Engineer: The target is dephospho-CoA kinase from Staphylococcus aureus. Its site spans helices and loops, and our binder is a 66-residue miniprotein with three helices.

Target sequence: MPKVIGLTGGIASGKSTVSELLSVFGFKVVDADKAAREAVKKGSKGLAQVREVFGDEAIDENGEMNRRYMGDLVFNHPEKRLELNAIIHPIVRDIMEEEKQEYLKQGYNVIMDIPLLFENELENTVDEVWVVYTSESIQMDRLMQRNNLSLEDAKARVYSQISIDKKSRMADHVIDNLGDKLELKQNLERLLEEEGYIEKPNYGEED

Starting binder: GLSPGERALVEAARRMHRQFAQGLYLLFILFGDDGNRRFRRYVARLFDAMSPEQRRALDRYRYEVR

Modelled complex:
Amino acid sequence: MPKVIGLTGGIASGKSTVSELLSVFGFKVVDADKAAREAVKKGSKGLAQVREVFGDEAIDENGEMNRRYMGDLVFNHPEKRLELNAIIHPIVRDIMEEEKQEYLKQGYNVIMDIPLLFENELENTVDEVWVVYTSESIQMDRLMQRNNLSLEDAKARVYSQISIDKKSRMADHVIDNLGDKLELKQNLERLLEEEGYIEKPNYGEED
Amino acid sequence: GLSPGERALVEAARRMHRQFAQGLYLLFILFGDDGNRRFRRYVARLFDAMSPEQRRALDRYRYEVR
């Protein structure tokens, strides 16, 4: 029977790498970030609603969402954030639900790739929750090195989420990403074999 | 157990994190690096305004499983 798995992690934990690997192993991934971008892409129903609610200034000269105008508006005005979310959230939910159901009908196991799964209290919307784990110190290091953040800015990003340690204690399975990509793949393969999603991997060998 | 006052502060921290999650979702996904920078400044201002008790409640919420 197909499973619906919520895949999450912390900022800079390596969740996207795991999502890609799972797709290679035959899982179908439903991506919350991609759904949000589709909800407001040029020509979409969502962008039309944004224009209707926020006016013509919400659209730039290329017919895309005016990022500077909308950012200034929603960042400084909580009520405008609620209005924007009220437009986007239902569209994202519908996109993700439709994709999930289609994949389930085809007999695939589905990954619901949801970065803020626990923060939005969505654990009851999936059969299992899998957390991509790294340490808080590694999260800080990656943010500072890869995104050129100061220590204070990196802390703000990490502290705006439930700690990775708490998430790991709430998960049904934890995928360890303390090492390199090969180790991550091996850890994921071990989990998939143990849980019956794959047989022992034929790692570079044939029968 | 938590006292009623401690529970109220932890619940406030939970609600604040949910607002961060909703804001982060919109800012990161829709606004890219500029949205990321704006979110960081917003969060920094909120942290700077917290009392020591609010900071402790946030830490309890961030780290403790109920």

Analyst: All structures and binding outcomes here are predictions from modeled complexes, not measurements.

Engineer: What about F31M, R38N and Y63W? Binder Phe31 nestles against target Met65, Met70 and Val74, Arg38 pairs with target Asp72, and Tyr63 hydrogen-bonds to target Glu136.

Analyst: Computed binding drops sharply, and no reliable pose emerges. Losing both aromatic packing and a salt bridge may be responsible, but the replacements cannot be judged separately.

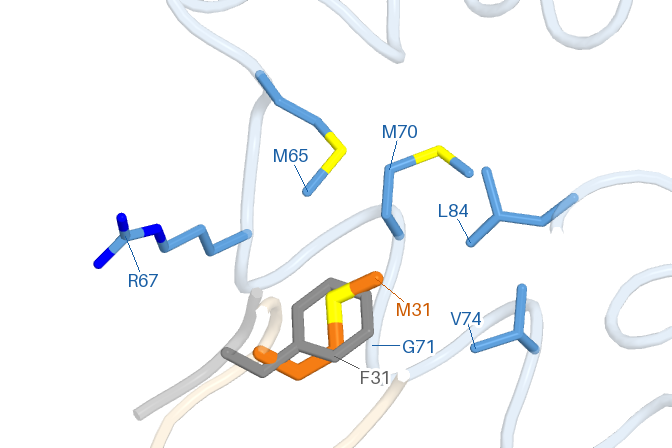
F31M near target Met65, Met70 and Val74, with the old side chain gray, the new orange and target residues blue. The close-ups each come from a single predicted structure, whose polar contacts are dashed; the description keeps to bonds found in a majority of the models.

Engineer: Back on the starting design, L30W? Leu30 touches target Met65, and its backbone hydrogen-bonds to target Arg67.

Analyst: That is a poorer predicted binder. Its placement is uncertain, though tryptophan may simply be too bulky here.

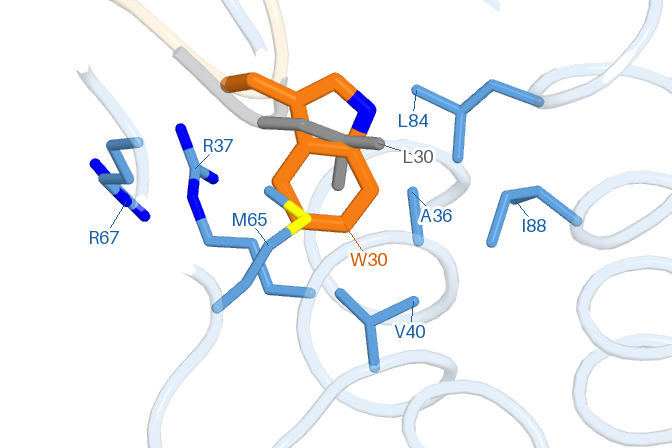
L30W among target Val40, Met65, Arg67 and Ile88.

Engineer: And F28D, Y61K and E64I? Phe28 grazes target Arg157, Tyr61 rests on target Ile162, and the backbones of Tyr61 and Glu64 hydrogen-bond to target Lys166.

Analyst: The variant underperforms badly in silico. There is no dependable pose to interpret; removing two aromatic rings might cost packing.

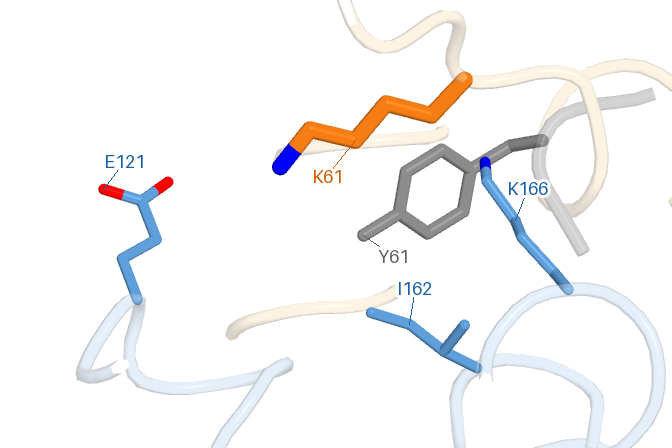
Y61K beside target Ile162 and Lys166.

Engineer: How about R14H, F28E and L30V, all in the first helix? Arg14 pairs with target Glu121, Phe28 brushes target Arg157, and Leu30 meets target Met65.

Analyst: Together they are predicted to be neutral. Glu28 forms a salt bridge with target Arg157 and Val30 touches target Val40 and Met65, but His14 has no steady partner. One bridge gained may offset another lost.

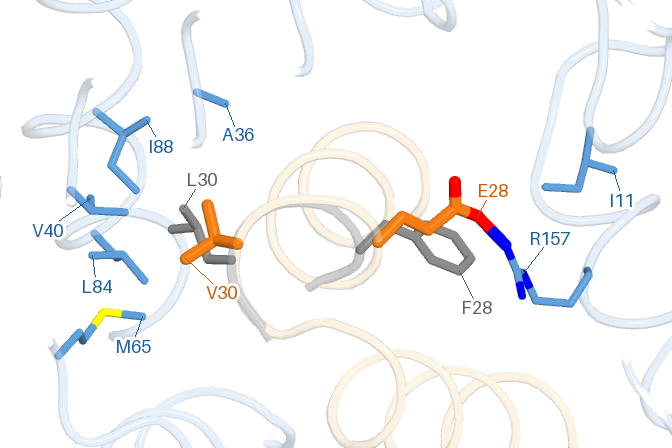
L30V and F28E with target Val40, Met65 and Arg157.

Engineer: What does N36E do? Asn36, in the second helix, hydrogen-bonds to target Arg157.

Analyst: Computed binding holds level, so the start remains the current lead. Glu36 makes a salt bridge to that arginine, perhaps an even trade for the hydrogen bond.

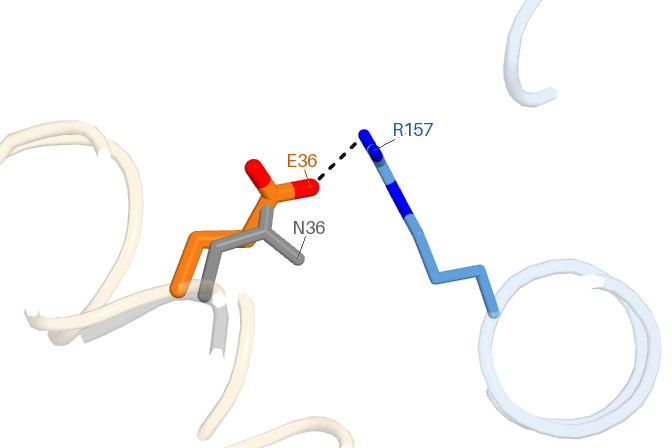
N36E next to target Arg157.

Engineer: Suppose we combine L27F, F28E and L30V. Leu27 touches target Phe75, while Phe28 and Leu30 sit as before.

Analyst: This is a far better predicted binder and becomes the current lead. Phe27 spreads across target Gly71, Val74 and Phe75, Glu28 pairs with target Arg157, and Val30 meets target Ile88. The ring plausibly covers that hydrophobic patch more fully. It cannot take sole credit, since R14H may have masked a benefit from the other two earlier.

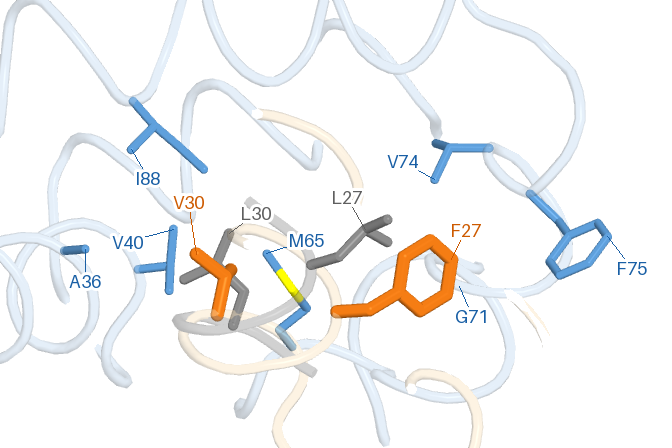
L30V and L27F with target Val74, Phe75 and Ile88.

Engineer: From there, A21S, N36Y and R40I? Ala21 touches target Glu119, and Asn36 now lacks a steady partner. Arg40 lies along target Leu149 and Arg157 and pairs with target Asp153.

Analyst: Computed binding goes up, and all three carry forward. Ser21 makes only glancing contact, Tyr36 leans on and hydrogen-bonds to target Arg157, and Ile40 keeps the packing without the salt bridge. Removing positive charge near that arginine may help, though no replacement is isolated.

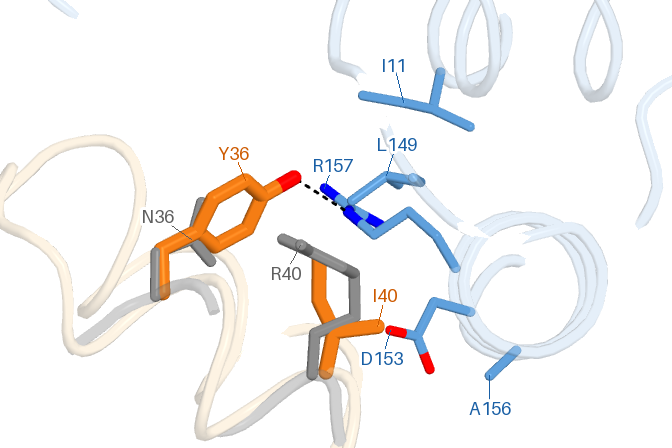
R40I and N36Y near target Leu149, Asp153 and Arg157.

Engineer: What of G35L? Gly35, in the second helix, only skims target Phe75.

Analyst: Predicted binding is essentially unchanged, so glycine stays. Leu35 reaches target Gly71, but packing shifts elsewhere, possibly canceling any gain.

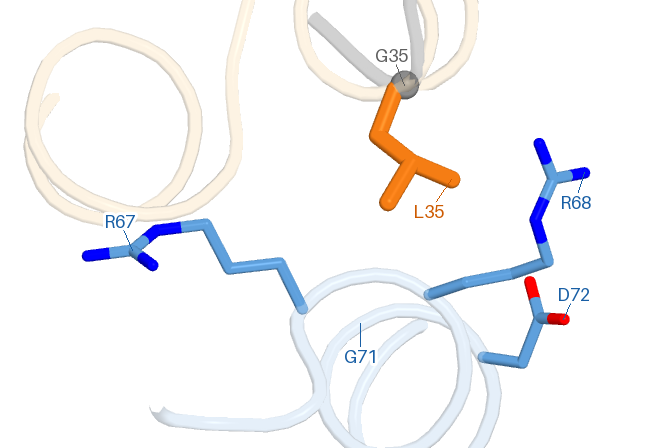
G35L beside target Arg68, Gly71 and Asp72.

Engineer: Consider S21V, D34E and R55K. Ser21 lightly touches target Leu116, Glu119 and Ser160, Asp34 pairs with target Arg68, and Arg55 grazes target Tyr159.

Analyst: By the model, this variant is less likely to bind. Val21 presses against target Leu116 and Glu119, Glu34 keeps the bridge, and Lys55 has no stable contact. Binder His17, Gln22 and Tyr25 each lose a hydrogen bond, so the branched valine might be nudging the first helix.

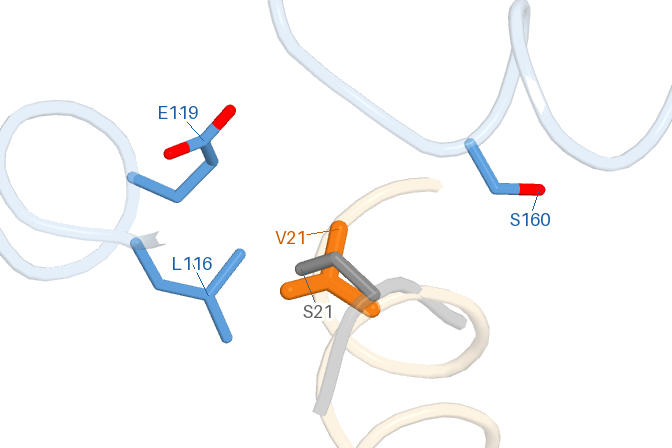
S21V among target Leu116, Glu119 and Ser160.

Engineer: How do R38L, Y42L and D59Y fare? Arg38 pairs with target Asp72, Tyr42 covers target Phe75 and Asn76, and Asp59 hydrogen-bonds to target Tyr159.

Analyst: They are predicted to be strongly deleterious as a set. Both leucines touch target Phe75, but those other contacts disappear. Hydrophobic contact alone seems a poor substitute for the polar partnerships.

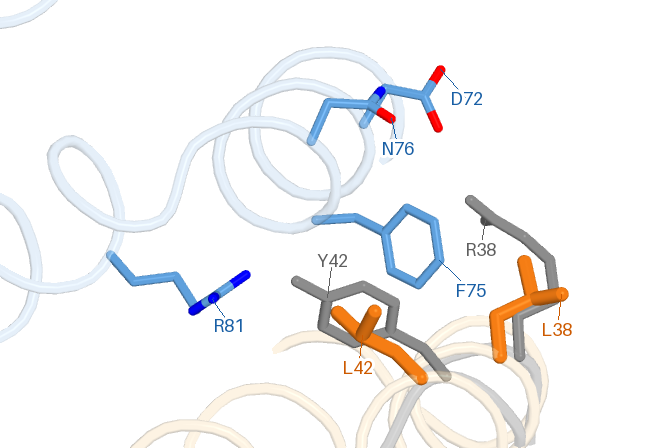
Y42L and R38L with target Asp72, Phe75 and Asn76.

Engineer: And I29T, Y36E and R45E? Ile29 contacts target Asp33 and Arg37, Tyr36 engages target Arg157, and Arg45 has no steady partner.

Analyst: The variant roughly ties in silico, and the current lead stands. Thr29 keeps both contacts, Glu36 pairs with target Arg157, and Glu45 stays free. Retaining the same partners probably explains the tie.

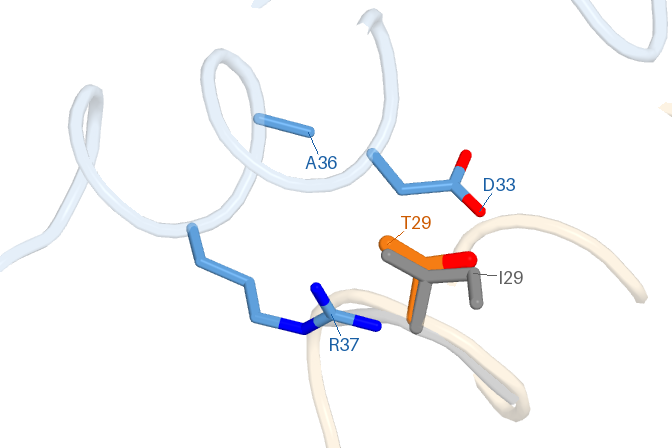
I29T near target Asp33, Ala36 and Arg37.

Engineer: What happens with L24Q, L26D and Y42H? Leu24 touches target Arg157, Leu26 sits against target Arg81, Leu84 and Asn85, and Tyr42 meets target Phe75 and Asn76.

Analyst: Computed binding falls steeply. The binder shifts, bringing Gln24 to target Met96 and Ile114, and Asp26 to target Arg157, while His42 retains target Phe75. Making two interface leucines polar likely undermines the original arrangement.

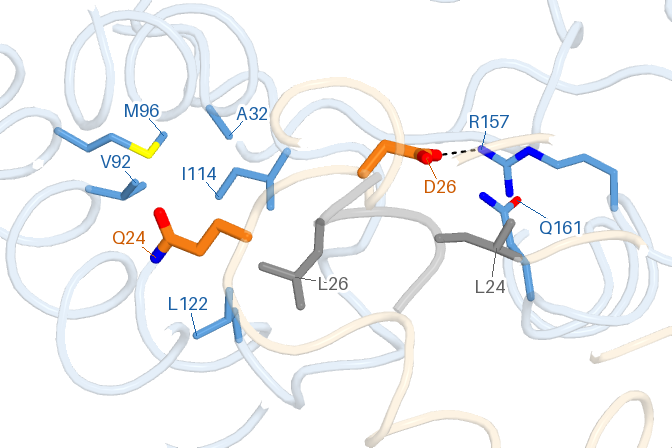
L24Q and L26D near target Met96, Ile114 and Arg157, with the old binder overlaid on the new pose.

Engineer: What about F20I alone? Phe20, in the first helix, has no consistent target contact.

Analyst: It slightly outperforms the current lead in silico and is kept. Ile20 just brushes target Ser160, whose backbone gains a hydrogen bond from binder Ser21. The smaller side chain may let the helix settle.

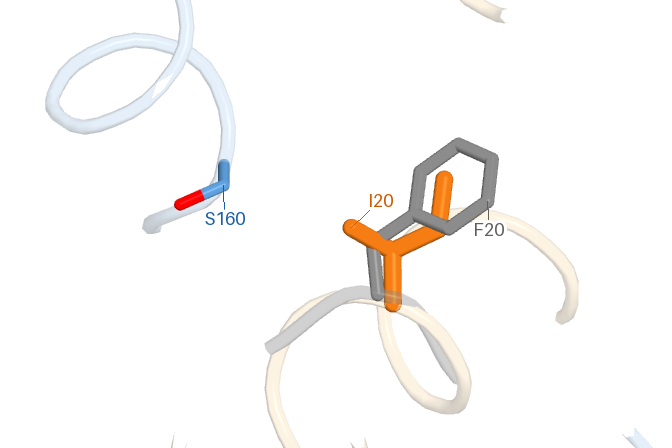
F20I beside target Ser160.

Engineer: And Y63R? Tyr63, in the third helix, hydrogen-bonds to target Glu136 and rests on target Ser163.

Analyst: It is predicted to be neutral, so tyrosine stays. Arg63 forms a salt bridge with that glutamate but gives up the serine packing, apparently a balanced exchange.

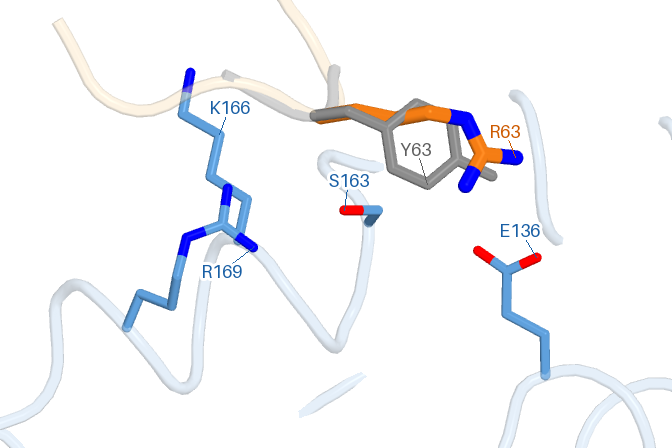
Y63R with target Glu136, Ser163 and Arg169.

Engineer: How does F39G compare? Phe39, in the second helix, lies against target Phe75 and Arg81.

Analyst: It is a poorer predicted binder. Gly39 scarcely reaches target Phe75. Lost packing is the likely cause, and glycine may also loosen the helix.

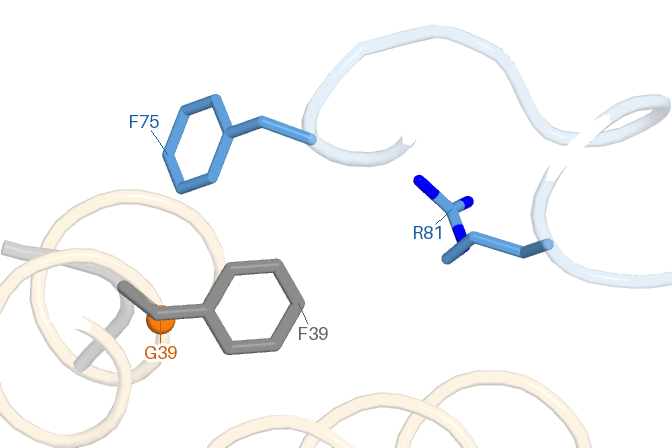
F39G near target Phe75 and Arg81.

Engineer: Which design comes out best overall?

Analyst: The one carrying F20I, A21S, L27F, F28E, L30V, N36Y and R40I. It is a far better predicted binder than the start, with a confidently modeled interface.

Final binder: GLSPGERALVEAARRMHRQISQGLYLFEIVFGDDGYRRFIRYVARLFDAMSPEQRRALDRYRYEVR

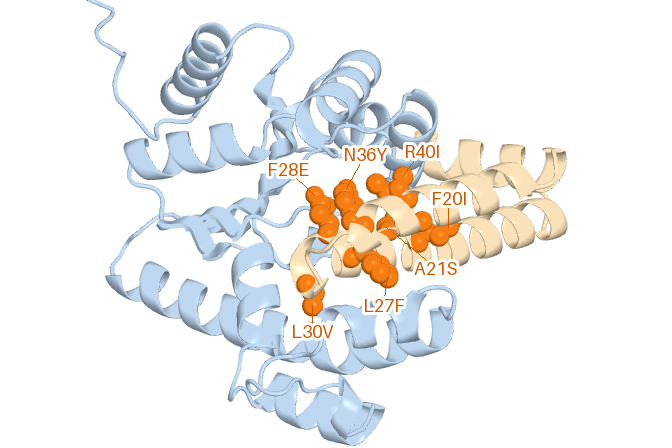
The final complex, with the target pale blue, the binder pale orange and side chains differing from the start as orange spheres.

Engineer: So what does this target want from a binder?

Analyst: The predictions favor hydrophobic coverage around target Val74, Phe75 and Leu84, supplied by binder Leu26, Phe27, Phe31, Phe39 and Tyr42, with a compact side chain at position 30. Around target Arg157, they favor the combination of binder Glu28, a hydrogen-bonding or acidic residue at 36, and nonpolar Leu24 and Ile40. They also favor keeping the polar links from binder Arg14, Arg38 and Asp59 to target Glu121, Asp72 and Tyr159, respectively, while binder position 63 accepts tyrosine or arginine.

They disfavor tryptophan at binder position 30 and glycine at 39. Polar residues at 24 and 26, valine at 21 and lysine at 61 also look risky, although that evidence comes only from combined replacements.